The starting design is an antibody Fv that sits across helices and loops of a glutaredoxin from Aeromonadaceae. All structures and binding effects here are computed predictions, not experimental results.

Target: MSLPAVSDLNRLSLYMRPSCPYCVRVADFCGQAEIALENRNIAEGIHLEALMTGGGKRQVPCLQIIDDQGQSHWLYESLDIIGYLKQQFAI

Starting design: VH: QVQLVQSGAEVKKPGASVKVSCKASGYTYTLYSVNWMRQAPGQGLEWMGWIRARIDKITYADKFQGRVTFTLDTSISTAYMELSRLRSDDTAVYYCAREASSFNPEYSDKWGQGTLVTVSS VL: DVVMTQSPLSLPVTLGQPASISCRSSQSKKKKLKIKDLHWYLQKPGQSPQLLIYLISYRAWGVPDRFSGSGSGTDFTLKISRVEAEDVGVYYCMQELEVPKTFGQGTKLEIK

A model of the two together, with the target as the first chain:
């Protein structure tokens, strides 16, 4: 199933832990690419619950992508997240 | 608990093709991204490319461009690598592998058991 | 292509002694890029490779703490503080910075 295309950062949120090496991989890429994602630290219970309910796995990093109809899509794996961001923002 | 199980060994003649399957097994596991490597007898590891279904991207290493095709059927969690116009220096063990975050131990990095492809005249 | 050069290629070690394996990358063709996506794999005899260290210095799940990784820039090191019989095999470094992903030649660790 293809992921939705987005052009607006306000439809993207990164579920993460600051100490997770794969989350740092994504953050480093975003910093170099000047992409400011909304971070959702799963140490906060509300974010962990959203990740488990929507994504179905206690795994970070995970990108929440909101499509044109307001539906969330959940993308796991740091390299796939980076690849998606490169595609959406022509990097 | 997650395993990548590859199809069995094959013997092929030069000029033929081979198709290696790689099936993920385990509860709630869906295979979205697969790397393919090979290892010639007594040699090191060589990356052949990868398929990333979540972002609709396939990348072939230049050495194999035009001879290799990756496909992935997410509905049965099975990846395929087909290598055409085989020659004797394609004799190798072929591996599939899935990359994963190590933060969650259920999604650790996984390699298949390998598939020996022998190309002989 | 980024070339990964390992040394030594053959490493006989006495049980209980330390071991050290070096991995050096050729320079990236991309400006300002550092290799952070450097991983170490162990291929035990008759087995598939398995991840040992990821992102230079992080141990994969279930890897004993006698294994450590370090390095930066173009020079990386895998260390085993006390070699055990189960550590026998071929160790590979691998870079994911540039396509194609490339492995070092391998270092065969053996017990003397």
């Amino acid at each position: 199933m293809s992921l939705p295309a987005v052009s607006d950062l306000n439809r993207l949120s990164l579920y993460m832990r600051p100490s997770c090496p794969y989350c740092v991989r994504v953050a480093d890429f975003c910093g170099q690419a000047e992409i400011a994602l909304e971070n959702r630290n799963i140490a906060e219970g509300i974010h962990l619950e959203a990740l488990m309910t929507g994504g179905g796995k206690r795994q970070v990093p995970c990108l929440q992508i909101i499509d044109d109809q307001g539906q969330s899509h959940w993308l796991y794996e740091s390299l796939d997240i980076i690849g998606y961001l490169k595609q959406q923002f022509a990097i | 608990q997650v395993q990548l199980v590859q199809s069995g060994a094959e013997v092929k003649k030069p000029g033929a093709s081979v198709k290696v399957s790689c099936k993920a097994s385990g509860y709630t596991y869906t295979l979205y991204s697969v790397n393919w490597m090979r290892q010639a007898p007594g040699q090191g590891l060589e990356w052949m490319g990868w398929i990333r279904a979540r972002i609709d991207k396939i990348t072939y290493a230049d050495k194999f461009q035009g001879r290799v095709t990756f496909t992935l059927d997410t509905s049965i969690s099975t990846a395929y690598m087909e290598l055409s116009r085989l020659r004797s220096d394609d004799t190798a063990v072929y591996y599939c592998a899935r990359e994963a975050s190590s933060f969650n131990p259920e999604y650790s990095d996984k390699w298949g058991q390998g598939t020996l492809v022998t190309v002989s005249s | 292509d980024v070339v990964m050069t390992q040394s030594p290629l053959s490493l006989p070690v006495t049980l209980g002694q330390p071991a050290s394996i070096s991995c050096r990358s050729s320079q990236s063709k991309k400006k300002k890029l550092k290799i952070k996506d450097l991983h170490w794999y162990l291929q035990k005899p008759g087995q598939s490779p398995q991840l040992l260290i990821y992102l230079i210095s992080y141990r994969a799940w279930g890897v004993p703490d006698r294994f450590s990784g370090s390095g930066s820039g173009t020079d990386f090191t895998l260390k085993i503080s006390r070699v055990e019989a189960e550590d026998v095999g071929v160790y590979y470094c691998m870079q994911e910075l540039e396509v194609p992903k490339t492995f070092g030649q391998g270092t065969k660790l053996e017990i003397k």

Binder residues are marked HC (heavy chain) or LC (light chain), and unmarked residues are the target's. Numbering is sequential along each chain.

HC Ser33 and HC Arg52 meet Asp80, while HC Trp50, HC Arg54 and HC Ile55 lie against Leu79, Leu75 and Tyr84, respectively. In CDR-H3, HC Phe103 rests on Arg17 and Val60. LC Tyr54 and LC Leu55 cover Pro21 and Tyr22, LC Asp37 and LC Glu96 form salt bridges with Arg25, and LC Lys36 pairs with Asp28. Each variant is built on and compared with the reference, the best design so far.

The first variant changes HC Tyr107, which lies against Lys57 and Gln59 from CDR-H3, to Asp. This is predicted to be advantageous and becomes the reference. The aspartate has no steady target contact, so the contacts do not explain the gain.

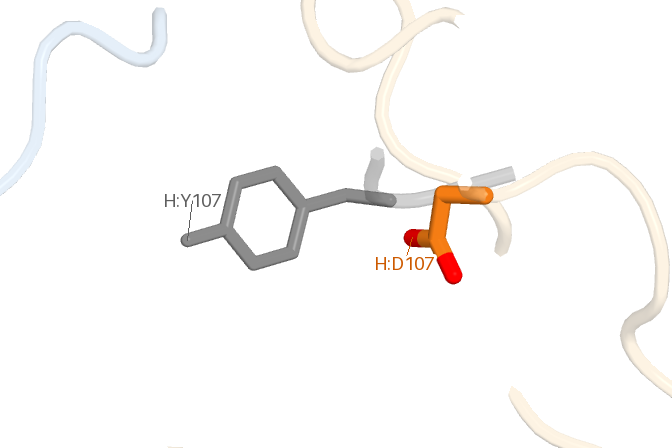
HC Tyr107 to Asp, with the old side chain in gray overlaid on the new in orange; target residues, blue in close-ups, are too distant to appear. Only one of the repeated predictions is pictured each time, with dashes for its possible hydrogen bonds; only those that persist from model to model count as bonds in the text.

LC Lys101, a CDR-L3 residue that only grazes Leu79, is changed to Tyr. The modelled interaction gets stronger, and the change is kept. Tyrosine also just grazes Leu79, but HC Arg52 replaces HC Trp50 against that leucine, and HC Ile55 loses its packing against Gln87. The benefit may be an indirect resettling of the interface.

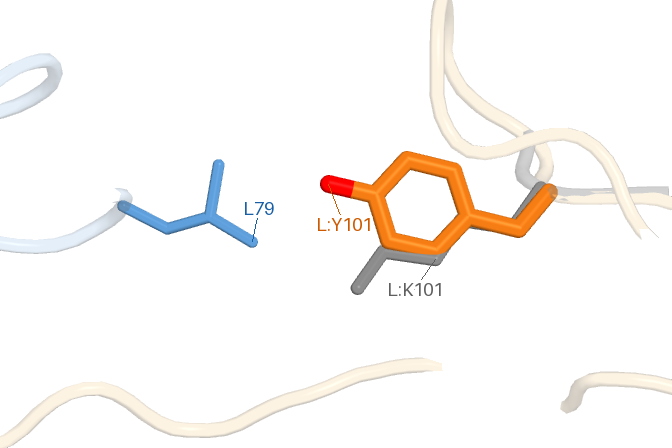
LC Lys101 to Tyr, beside Leu79.

The next variant combines LC Asp37 to Arg in CDR-L1 with LC Tyr58 to Val in CDR-L2. The aspartate pairs with Arg25, and the tyrosine covers Pro21. The result is expected to be a far weaker binder and is dropped. It cannot be placed reliably on the target. Repulsion from Arg25 is a plausible cause, though neither change is tested alone.

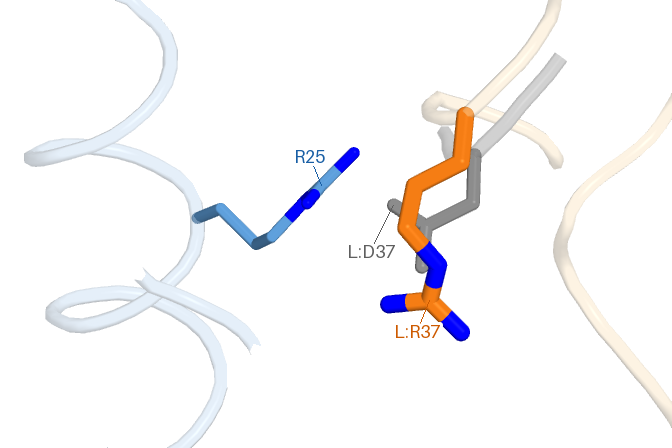
LC Asp37 to Arg, with Arg25.

In CDR-H2, HC Arg52 lies against Leu79 and forms a salt bridge with Asp80. Changing it to Glu is predicted to be very damaging, so the reference stands. The glutamate puts negative charge beside Asp80, probably turning attraction into repulsion. HC Arg54 picks up a salt bridge to Asp80 without making up the loss.

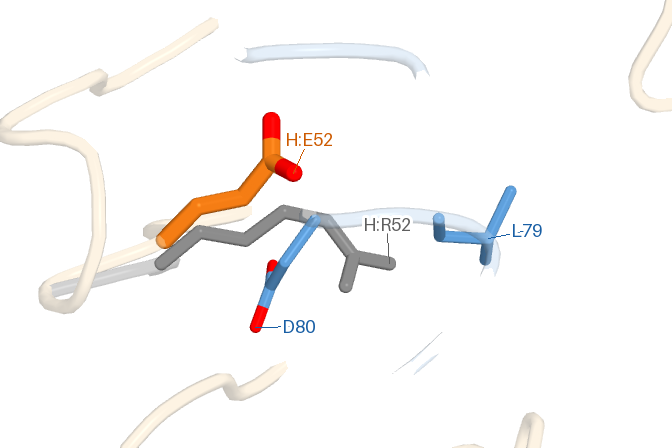
HC Arg52 to Glu, with Leu79 and Asp80.

HC Asp107, now lightly touching Gln59, is changed to Gly. The modelled interaction gets much weaker, and the aspartate stays. No dependable pose emerges. With so little direct contact to lose, the cause may be that glycine makes CDR-H3 too flexible.

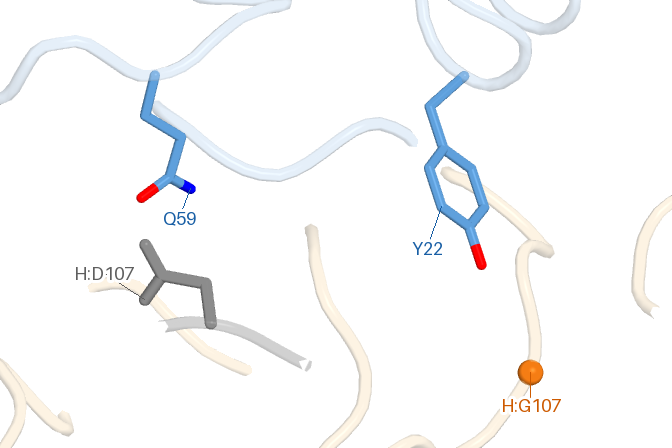
HC Asp107 to Gly, overlaid on the reference pose with Tyr22 and Gln59.

HC Phe103 to Asp comes together with LC Glu96 to Asp in CDR-L3. The phenylalanine by now has no stable target contact, while the glutamate pairs with Arg25. This variant is expected to be a stronger binder, and both changes enter the reference. HC Asp103 brushes Pro21, and the shorter LC Asp96 keeps the salt bridge. HC Arg54 gains a salt bridge to Asp80, and HC Ile55 reaches Leu75. That closer CDR-H2 fit may explain the gain, but neither change can be credited separately.

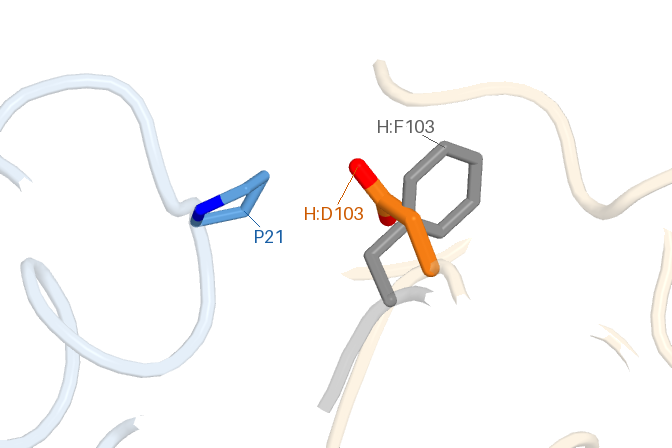
HC Phe103 to Asp, near Pro21.

Another variant pairs HC Ile55 to Asn with LC Lys30 to Ile. The CDR-H2 isoleucine nestles against Leu75, Asp80, Gly83 and Tyr84, with a backbone hydrogen bond to Gln87; the CDR-L1 lysine just reaches Ile91. The pair is predicted to be highly damaging and is set aside. HC Asn55 keeps Gly83 and Gln87 and hydrogen-bonds to the Asp80 backbone, but leaves Leu75 and Tyr84. LC Ile30 has no steady partner. Lost hydrophobic packing is a likely cost.

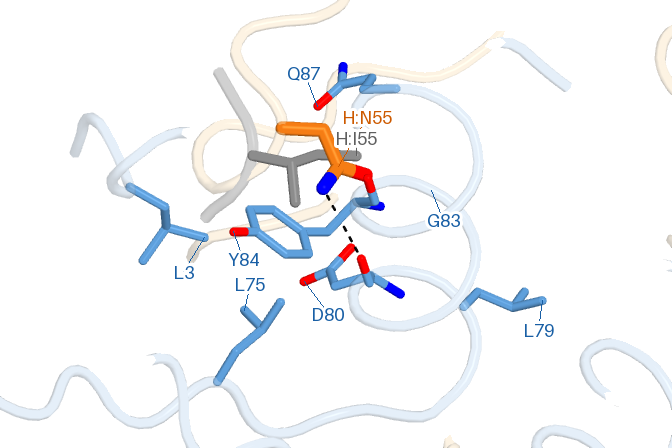
HC Ile55 to Asn, among Leu75, Asp80, Gly83, Tyr84 and Gln87.

HC Asp107 to Gly is then combined with LC Tyr58 to Asn, altering a light touch on Gln59 and the packing against Pro21. The modelled interaction gets far weaker, and neither change is kept. The pose is uncertain. Since the glycine alone has a similar effect, this says little about the asparagine.

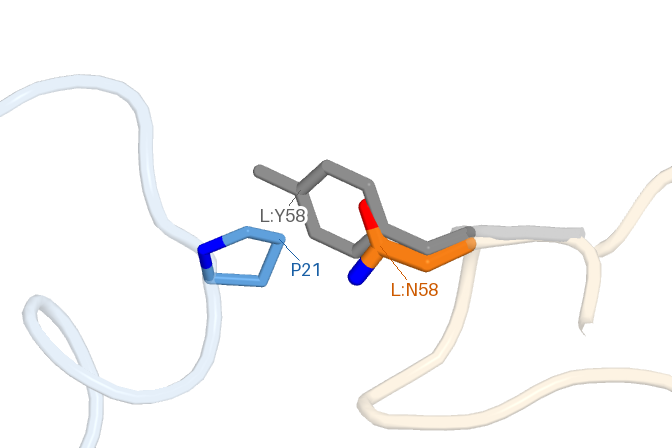
LC Tyr58 to Asn, overlaid on the reference pose with Pro21.

HC Ile55 to Asn is also made alone, at the patch around Leu75 and Tyr84. A much weaker binder is expected, so the isoleucine remains. Asparagine again trades that packing for a hydrogen bond to the Asp80 backbone, and HC Arg54 loses its bridge to Asp80. A new salt bridge from HC Arg98 to Glu77 does not compensate. The patch appears to need a nonpolar side chain.

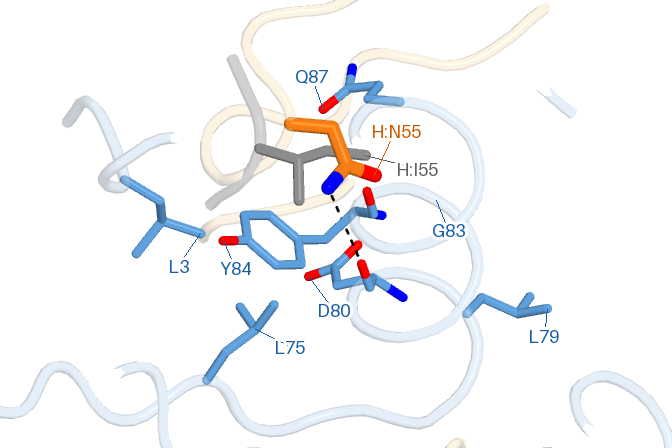
HC Ile55 to Asn alone, with Leu75, Asp80, Gly83, Tyr84 and Gln87.

Next come HC Arg54 to Gln and HC Asp103 to Ile. The arginine lies along Leu75 and bridges to Glu77 and Asp80, although it is near the positive Lys57; the aspartate brushes Pro21. Together they are predicted to be tolerated, leaving the reference unchanged. Glutamine stays against Leu75 and hydrogen-bonds to Asp80 and the Tyr76 backbone, perhaps standing in for the salt bridges. HC Ile103 only skims Tyr22.

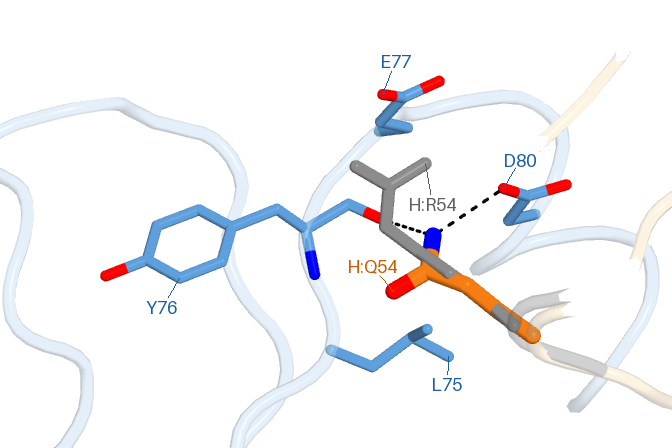
HC Arg54 to Gln, with Leu75, Tyr76, Glu77 and Asp80.

HC Arg54 to Lys alters the same contacts with Leu75, Glu77 and Asp80. The modelled interaction stays about as strong, and the reference holds. Lysine keeps Leu75 without the salt bridges, while CDR-H3 gains backbone hydrogen bonds to Tyr22 and Glu77. The bridges therefore seem replaceable.

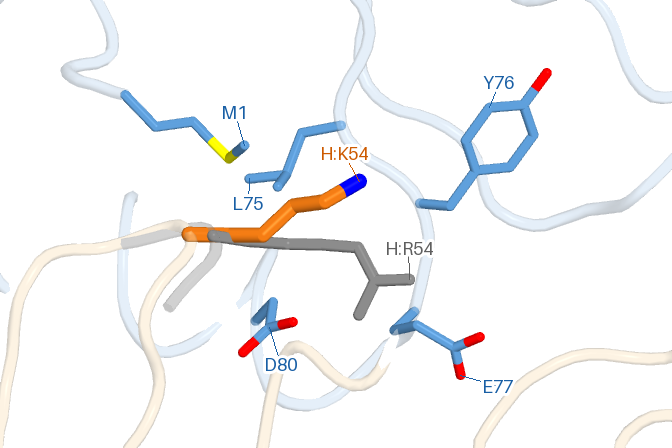
HC Arg54 to Lys, with Leu75, Glu77 and Asp80.

LC Tyr58, resting on Pro21, is changed to Glu. This is predicted to be tolerated but is not carried forward. Glutamate also lies against Pro21, suggesting that the contact needs no aromatic ring.

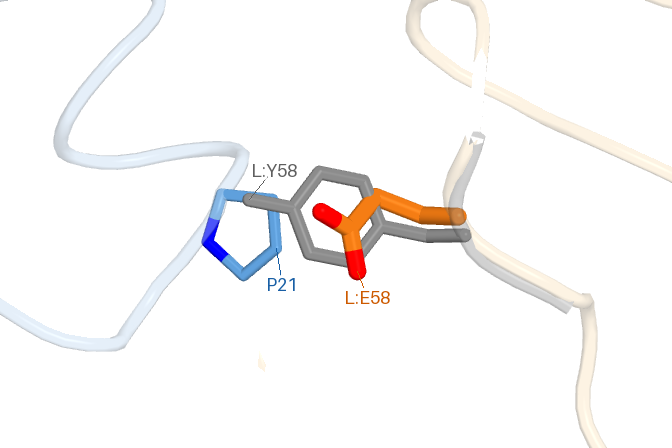
LC Tyr58 to Glu, beside Pro21.

HC Arg54 to His puts a ring where the arginine meets Leu75, Glu77 and Asp80. The variant is expected to be a far weaker binder and is dropped. Histidine hydrogen-bonds to Asp80 but leaves Leu75. HC Ile55 also loses Leu75 and Gly83, and HC Arg52 loses Leu79. The shorter, stiffer side chain may unseat CDR-H2.

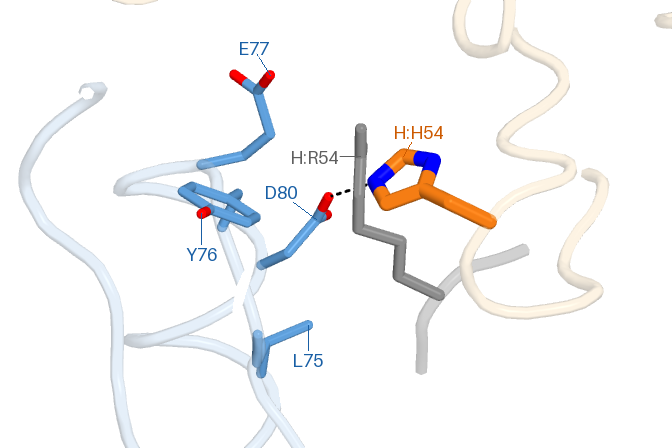
HC Arg54 to His, with Leu75, Glu77 and Asp80.

HC Ser101 to Phe, in CDR-H3, is paired with LC Tyr58 to Ile. The serine hydrogen-bonds to Glu77, and the tyrosine covers Pro21. Here the modelled interaction gets weaker, and the reference stays. Phenylalanine lies against Gln59 and Glu77 without the hydrogen bond, while isoleucine keeps Pro21. HC Arg54 loses Asp80, and HC Ile55 loses Leu75. These losses may be responsible, but the two changes cannot be separated.

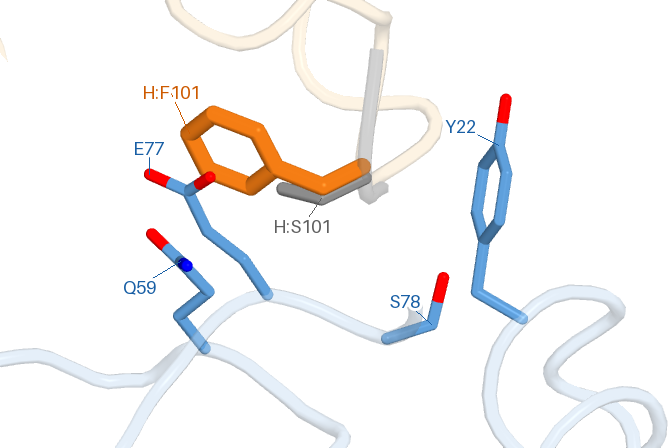
HC Ser101 to Phe, with Tyr22, Gln59, Glu77 and Ser78.

HC Arg54, against Leu75, Glu77 and Asp80, is changed to Trp. This is predicted to be severely damaging, and arginine is retained. No reliable pose is found. Taken with glutamine, lysine and histidine, the result suggests that a slender, flexible side chain matters more here than charge.

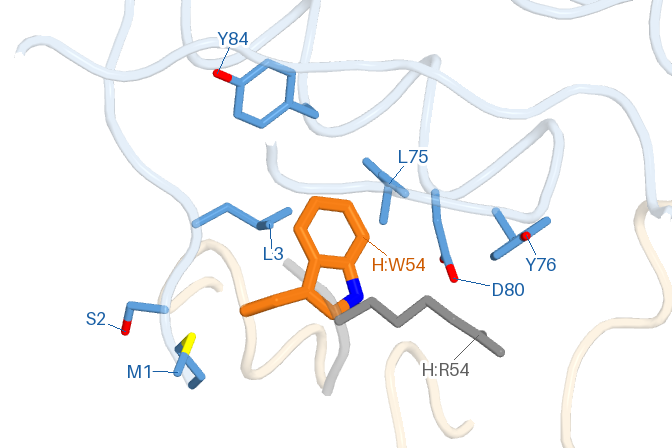
HC Arg54 to Trp, with Leu3, Leu75, Tyr76, Asp80 and Tyr84.

The best design overall carries HC Tyr107 to Asp, LC Lys101 to Tyr, HC Phe103 to Asp and LC Glu96 to Asp. It is expected to be a far stronger binder than the start, and its interface is predicted with confidence.

Final design: VH: QVQLVQSGAEVKKPGASVKVSCKASGYTYTLYSVNWMRQAPGQGLEWMGWIRARIDKITYADKFQGRVTFTLDTSISTAYMELSRLRSDDTAVYYCAREASSDNPEDSDKWGQGTLVTVSS VL: DVVMTQSPLSLPVTLGQPASISCRSSQSKKKKLKIKDLHWYLQKPGQSPQLLIYLISYRAWGVPDRFSGSGSGTDFTLKISRVEAEDVGVYYCMQDLEVPYTFGQGTKLEIK

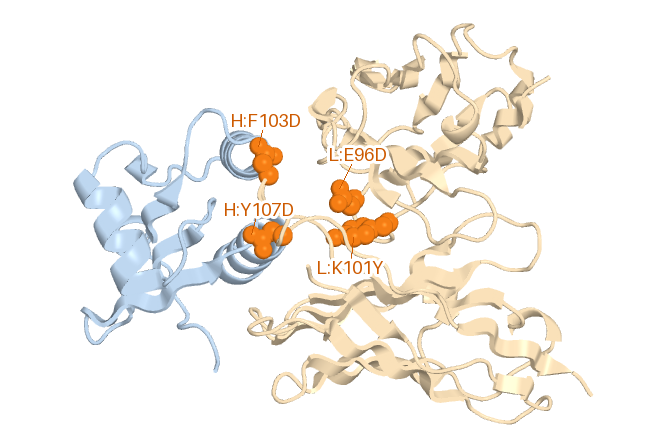
The final complex, with the target pale blue, the binder pale orange and side chains that differ from the start as orange spheres.

The predictions favor a binder that holds two patches. Around Asp80, they favor arginine at HC 52, a hydrophobic residue at HC 55 against Leu75 and Tyr84, and a flexible polar residue at HC 54, where Arg, Lys or Gln can serve. A small hydrogen-bonding residue at HC 101 may suit Glu77. Around Arg25, the best model has acids at LC 37 and LC 96, with LC Tyr54 and LC Leu55 covering Pro21 and Tyr22; LC 58 accepts Tyr or Glu. Positions with little contact also matter, with Asp preferred at HC 107 and Tyr at LC 101. The predictions argue against an acid at HC 52, rings at HC 54, Asn at HC 55, Gly at HC 107 and, less certainly, positive charge facing Arg25.